A binder at this site on a BrnT family toxin, from an unclassified member of the Demerecviridae, faces a mixed chemical problem. Nonpolar side chains from strands and helices lie beside exposed backbone groups and charged residues, and each needs a suitable partner when it gives up water. Every structure and change in binding described here comes from computation, with nothing measured.

The target sequence is MTEARLLANGDIELGQYCLSPHALQRFVERTGQPLEEIFDAIQDAHVDWDYPVKGEADHYAIRSGQMVFICKCVGAMHHIKTAVIAKAKKRRKKA

The starting binder is a nanobody: DVQLQASGGGSVQAGGSLRLSCVASQNIYSFFSMGWYRQVPGSQRERVALIMQDISLYAGSVEGRFTISRDNAKNSIYLQMNNLKPEDSAVYYCRAEDDNGYWGQGTQVTVSS

A model of the two together, with the target as the first chain:
């Protein structure tokens, strides 16, 4: 069961993570998955320290199966910024 | 052009109920999301309910009291507001989103203690 909630700023809170409805729209478009599957994937995901994440010490990846989410820590809240389908890195990059 | 028409506001005593309606000028299944915002003078608009596909989400302040629903045949969404409190008094707006965002005009809800 998804325990998602709207925050005052309009973002969606899902456990320790938050994301915008607009980001969810992009995730559906990029992954081809229904929203429920995306929510389930976020809830089941584990940190993937081996996934290449650009730049910032406060950015990291979480993964559930082929779904990878790039997160940024802002205080106690973890913002999901983007999602990708991770098969071969070259296929996901710039496809 | 997308047009959204919100209605159903009014005055009610605390503990009462109201049902808001928002009718779109096109089929609402074409939007990624639709929802309800509210605003009191001097504050920013607050999102209180959101429906995306078959998922409905609520602000903590209204959860358990408000229910958003969708009727695709009538190109409408609704907000059933139960157990209303004076702090629910606001102008309520509906919003629809695809790659763009669209606002309806507001409908006033006033809850008296």
């Amino acid at each position: 069961m998804t325990e998602a909630r709207l925050l005052a700023n309009g973002d969606i809170e899902l456990g320790q993570y938050c994301l915008s409805p607009h980001a969810l729209q992009r995730f559906v478009e990029r992954t081809g998955q229904p929203l429920e599957e995306i929510f389930d994937a976020i809830q089941d995901a584990h940190v993937d320290w081996d996934y290449p994440v650009k730049g910032e010490a406060d950015h990291y990846a979480i993964r559930s199966g082929q779904m990878v989410f790039i997160c940024k820590c802002v205080g106690a809240m973890h913002h999901i910024k983007t999602a990708v389908i991770a098969k071969a890195k070259k296929r996901r990059k710039k496809a | 052009d997308v047009q959204l028409q919100a209605s159903g506001g009014g005055s009610v005593q605390a503990g009462g109920s109201l049902r808001l309606s928002c009718v779109a000028s096109q089929n609402i299944y074409s939007f990624f999301s639709m929802g309800w915002y509210r605003q009191v003078p001097g504050s920013q608009r607050e999102r209180v309910a959101l429906i995306m596909q078959d998922i409905s989400l609520y602000a903590g302040s209204v959860e358990g009291r408000f229910t958003i629903s969708r009727d695709n045949a009538k190109n409408s969404i609704y907000l059933q507001m139960n157990n209303l409190k004076p702090e629910d008094s606001a102008v309520y707006y509906c919003r629809a989103e695809d790659d763009n965002g669209y606002w309806g005009q507001g409908t006033q809800v006033t809850v008296s203690s």

Numbering runs sequentially along each chain, without an antibody scheme. Initially, the binder's CDR2 lays Leu50, Met52, Ile55 and Leu57 across a nonpolar target patch that includes Leu6, Ile12, Pro21, Leu35 and Phe39. Each mutant is built on and compared with the template, the best design so far.

Replacing Gln53 with Leu in CDR2 and Asp98 with Arg in CDR3 lowers predicted affinity. Gln53 rests against target Leu35 and hydrogen-bonds to its backbone, whereas Asp98 only grazes target His22 and Gln25. A leucine side chain cannot make that bond, a plausible cost, though the mutant has no reliable pose to inspect.

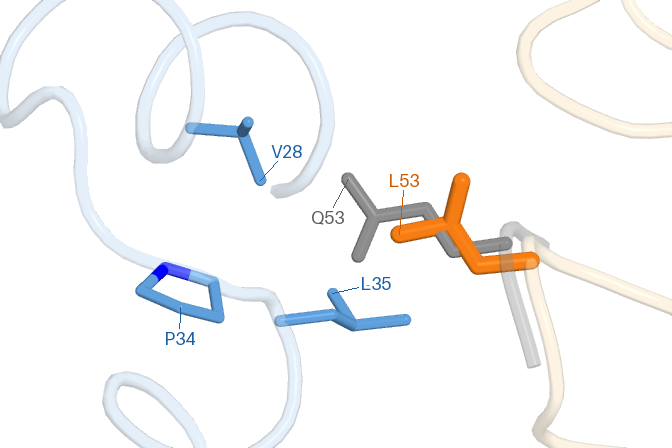
Gln53 to Leu, with the old side chain gray, the new one orange, and target Val28, Pro34 and Leu35 blue. Throughout, dashed lines are the polar contacts of just the one model drawn; the description keeps to bonds found in a majority of the models.

Phe32 to Met in CDR1, with Ile55 to Leu in CDR2, is predicted to destabilize the complex. Phe32 lies against target Leu24, Gln25, Val28 and Leu35, and Ile55 against Leu35 and Phe39. The new contacts are uncertain, but both replacements remain nonpolar, suggesting that shape matters too.

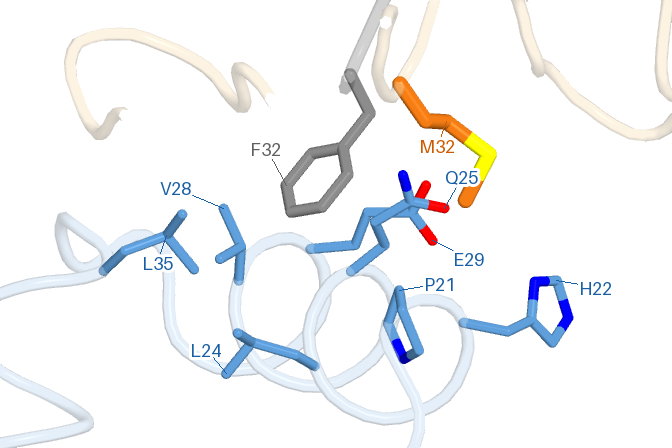
Phe32 to Met, beside target Leu24, Gln25, Val28 and Leu35.

With Leu50 to Trp and Leu57 to Ser in CDR2, the nanobody is less likely to bind, by the model. Between them, these leucines cover target Ala4, Leu6, Ile12 and Pro21. No clear pose emerges; tryptophan may crowd the patch, while serine may leave part of it bare.

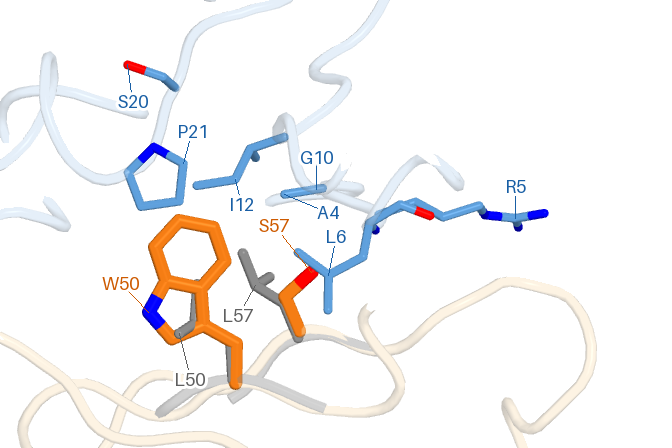
Leu50 to Trp and Leu57 to Ser, overlaid on the template's pose near target Leu6, Ile12 and Pro21.

Tyr58 to Phe and Ala59 to Leu, both in CDR2, give much higher predicted affinity. Position 58 keeps its backbone hydrogen bond with target Leu6. Where Ala59 only brushes Leu6, Leu59 reaches target Leu7 and Ala8. The binder's framework also engages Ala8, through Glu46 packing and an Arg47 backbone hydrogen bond. Fuller coverage of this strand and its adjoining loop probably explains the gain, and the pair enters the template.

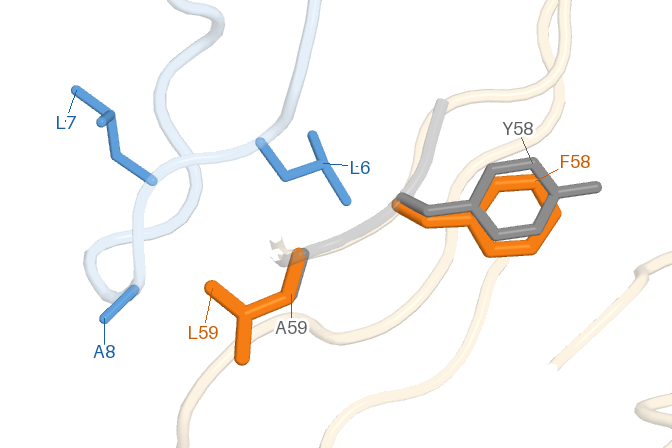
Tyr58 to Phe and Ala59 to Leu, alongside target Leu6, Leu7 and Ala8.

For Leu57 to Ile in CDR2 and Asp98 to Leu in CDR3, the predicted effect is negative. Ile57 adds contacts with target Arg5 and Phe39, and the Leu98 backbone hydrogen-bonds to target Gln25. However, binder Arg47 loses its bonds to target Ala8 and Gly10, and binder Phe32 leaves target Leu35. Those losses may outweigh the local gains.

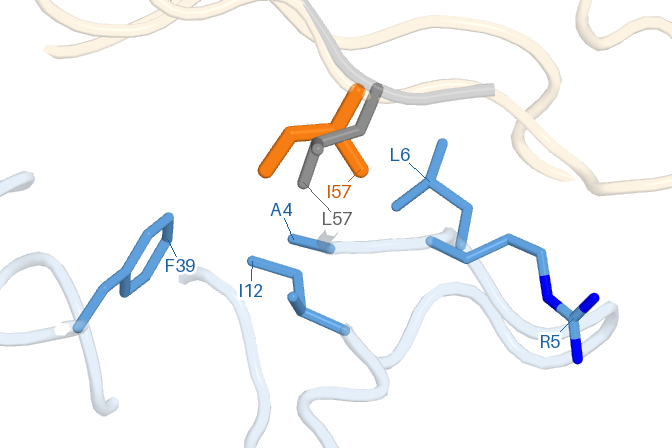
Leu57 to Ile, among target Ala4, Arg5, Leu6, Ile12 and Phe39.

Combining Phe58 to Ile in CDR2 with Glu97 to Asp in CDR3 is predicted to be harmful. Position 58 loses its backbone bond to target Leu6, and position 97 its faint contact with target Pro21. Isoleucine branches close to the backbone and may disturb the pairing: a side chain can influence a bond it does not itself make.

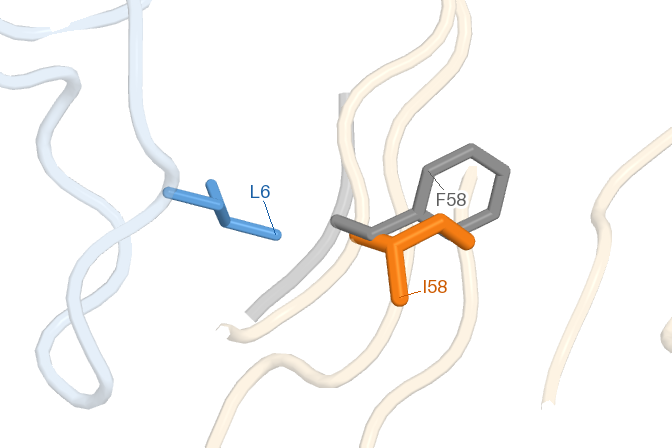
Phe58 to Ile, next to target Leu6.

A mutant carrying Leu50 to His, Phe58 to Arg and Glu97 to Gly has far lower predicted affinity, and cannot be placed reliably. Histidine brings polarity to where Leu50 meets target Leu6, Ile12 and Pro21. Arginine adds charge beside the backbone pairing, and glycine may loosen CDR3. Any of these could contribute.

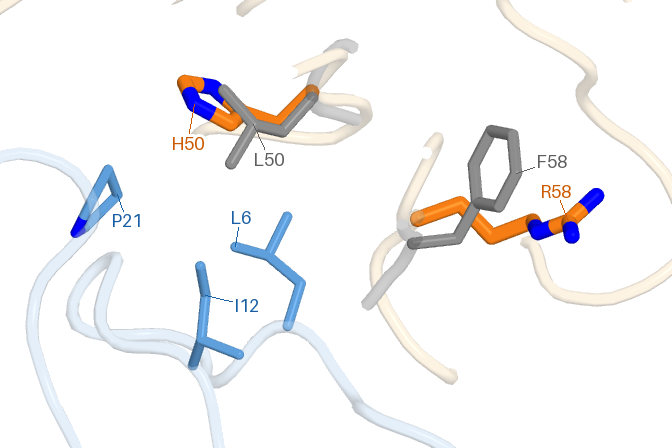
Leu50 to His and Phe58 to Arg, near target Leu6, Ile12 and Pro21.

Together, Leu57 to Ile, Glu97 to Asp and Asp98 to Leu are predicted to stabilize the complex, and all join the template. Ile57 again adds target Arg5 and Phe39. Position 98 trades a glancing contact with target Gln25 for packing against Pro21, which binder Met52 also reaches. Binder Asp99 gains a hydrogen bond to target His22 and Leu59 meets target Leu6, although binder Phe32 and Glu46 lose contacts.

Only Asp97 distinguishes this mutant from the earlier Ile57 and Leu98 pair, so it makes the difference in this setting. Since it has no stable contact with the target, it may act by letting CDR3 settle differently.

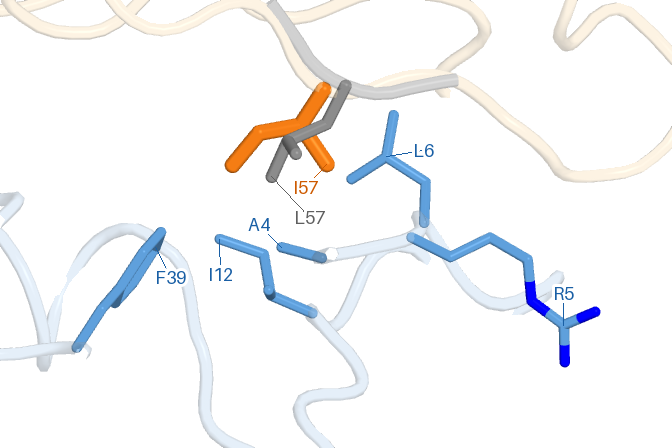
Leu57 to Ile, with target Ala4, Arg5, Leu6, Ile12 and Phe39 around it.

Met52 to Ser and Gln53 to Val in CDR2 make binding far less likely, by the model. Met52 spans target Pro21, Leu24 and Leu35, and Gln53 bonds to the Leu35 backbone. The new pose is unresolved, but serine seems too small for the first job, and valine's side chain cannot do the second.

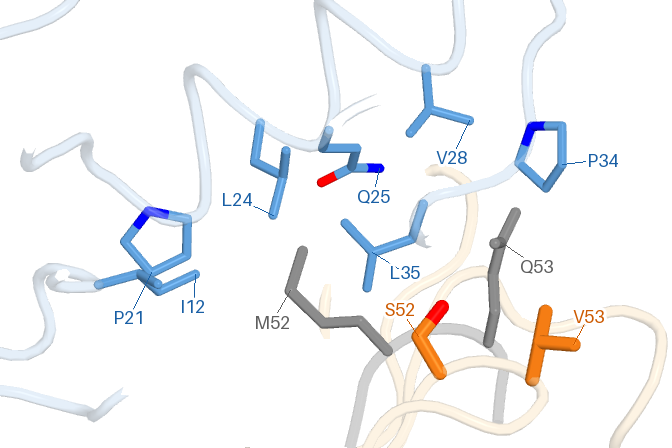
Met52 to Ser and Gln53 to Val, facing target Pro21, Leu24 and Leu35.

The predicted effect of Ile57 to Glu with Phe58 to Tyr is strongly negative. Ile57 sits against target Ala4, Leu6, Ile12 and Phe39, where burying a carboxylate would probably be costly despite nearby Arg5. Without a dependable pose, the fate of the backbone bond at 58 is unknown.

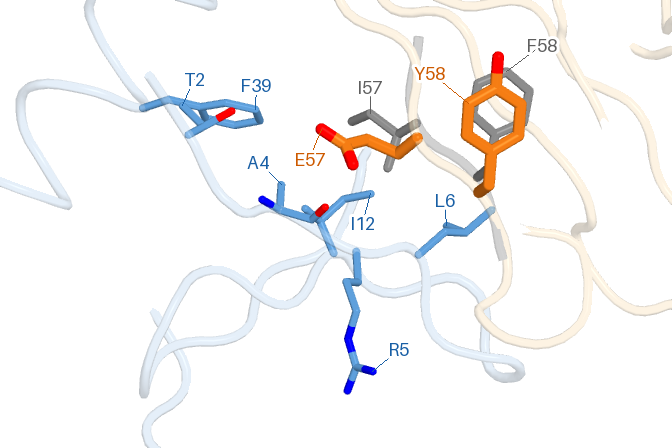
Ile57 to Glu and Phe58 to Tyr, near target Ala4, Arg5, Leu6, Ile12 and Phe39.

With Ile57 to Leu, Phe58 to Tyr and, in CDR3, Asp99 to Ser, predicted affinity is lower. Leu57 gives up target Arg5 and Phe39, while Tyr58 keeps the backbone bond. Ser99 removes a like-charge approach to target Glu29, but also the hydrogen bond to His22 and a salt bridge with Arg26, possibly a poor exchange.

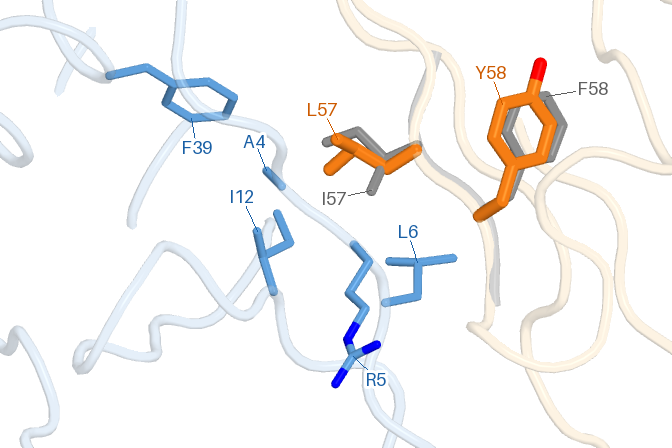
Ile57 to Leu and Phe58 to Tyr, beside target Arg5, Leu6, Ile12 and Phe39.

Ile57 to Leu plus Leu59 to Ala is predicted to destabilize the complex greatly. Position 57 again loses target Arg5 and Phe39, alanine scarcely reaches target Leu6, and binder Met52 leaves target Pro21. The likely cost is thinner packing along the target strand.

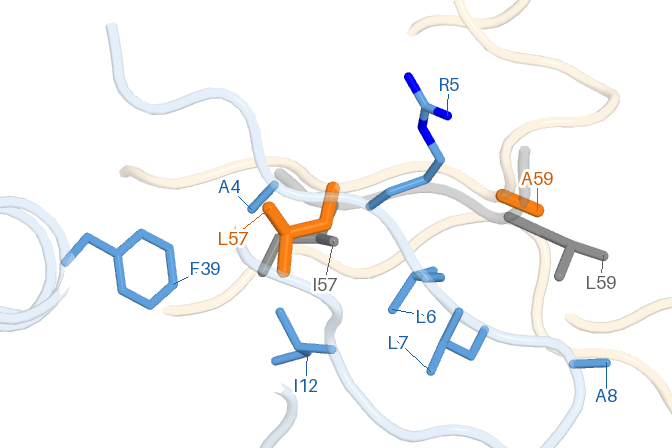
Ile57 to Leu and Leu59 to Ala, with target Ala4 through Ala8, Ile12 and Phe39.

Leu59 to Tyr in CDR2 and Leu98 to Arg in CDR3 are together predicted to be very harmful. These leucines contact target Leu6 and Pro21, respectively. A bulky ring and a charged group may suit those nonpolar surfaces poorly, though no trustworthy pose shows how.

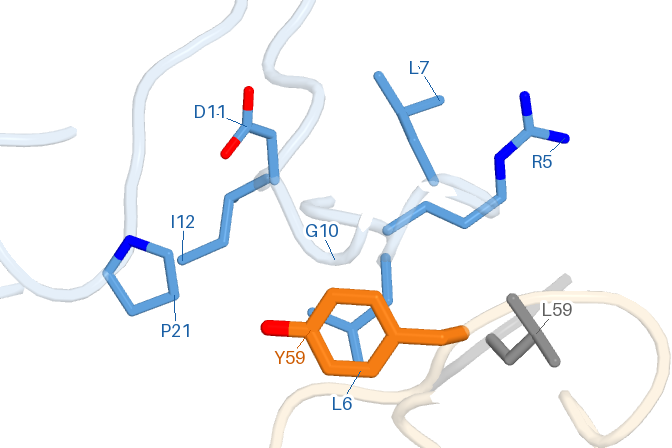
Leu59 to Tyr, overlaid on the template's pose near target Arg5, Leu6 and Leu7.

Tyr29 to Asp in CDR1, with Ser56 to Pro in CDR2, is predicted to be helpful, and both replacements pass into the template. Neither position touches the target consistently before or after, so contacts do not explain the gain. Proline restricts the backbone and might hold CDR2 in a useful shape, but that is conjecture.

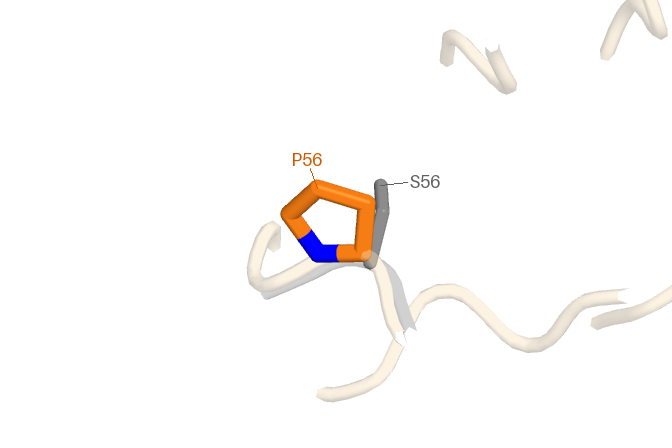
Ser56 to Pro, with no target residue close enough to draw.

After Leu50 to Glu, Asp97 to Tyr and Leu98 to Ser, predicted affinity is much lower. Tyr97 gains packing and hydrogen bonds with target His22 and Gln25, and the Ser98 backbone bonds to Gln25. Yet positions 50 and 98 both release target Pro21, Glu50 only skims target Leu6, and binder Asp99 loses its salt bridge. The new bonds apparently cannot repay these losses.

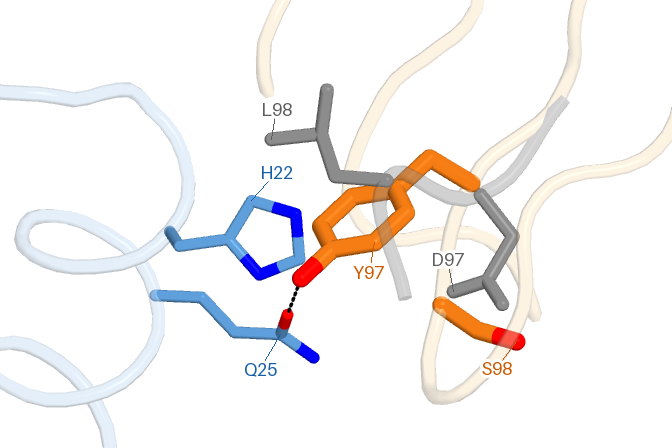
Leu98 to Ser and Asp97 to Tyr beside target His22 and Gln25, with the template overlaid on the mutant's pose.

Changing Phe58 to Tyr and Leu59 to Ala has a negative predicted effect. The backbone bond to target Leu6 survives, but Ala59 merely brushes target Arg5 and Leu6. Lost leucine packing is the likelier cause, although the replacements are not tested separately.

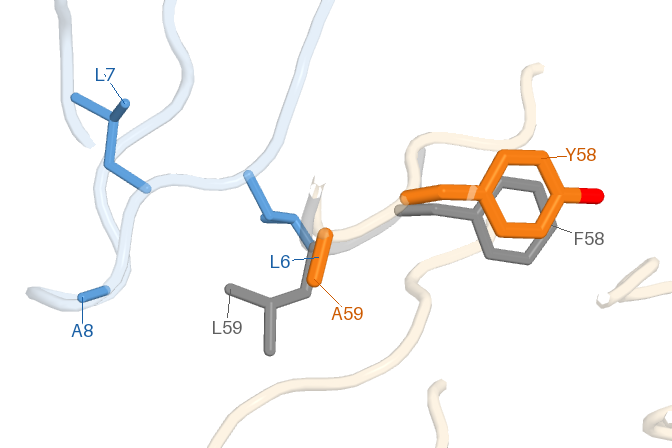
Phe58 to Tyr and Leu59 to Ala, alongside target Leu6, Leu7 and Ala8.

The best design overall carries Tyr29 to Asp, Ser56 to Pro, Leu57 to Ile, Tyr58 to Phe, Ala59 to Leu, Glu97 to Asp and Asp98 to Leu. Its interface is modelled confidently, and its predicted affinity is far higher than the starting nanobody's.

Its sequence is DVQLQASGGGSVQAGGSLRLSCVASQNIDSFFSMGWYRQVPGSQRERVALIMQDIPIFLGSVEGRFTISRDNAKNSIYLQMNNLKPEDSAVYYCRADLDNGYWGQGTQVTVSS

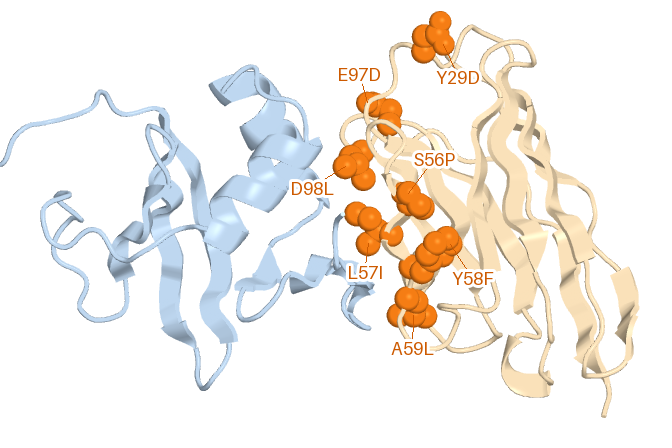
The final complex, with the target pale blue, the binder pale orange, and side chains that differ from the start as orange spheres.

For this target, the predictions favor a closely fitted nonpolar CDR2: Leu50, Met52, Ile55, Ile57 and Leu59, covering the surface around target Leu6, Ile12, Pro21, Leu24 and Phe39. Binder Phe32 and Leu98 extend that cover to target Val28 and Pro21. They also favor keeping hydrogen bonds to the target backbone, from Arg47, Gln53 and the main chain of Phe58, and salt bridges from binder Glu63 and Asp99 to target Arg5 and Arg26. Asp97, in the company of Ile57 and Leu98, appears to help indirectly, as does the Asp29 and Pro56 pair. The combinations to avoid, by the model, put charged, polar, much smaller or much bulkier side chains at the packing positions, even when they offer new hydrogen bonds nearby.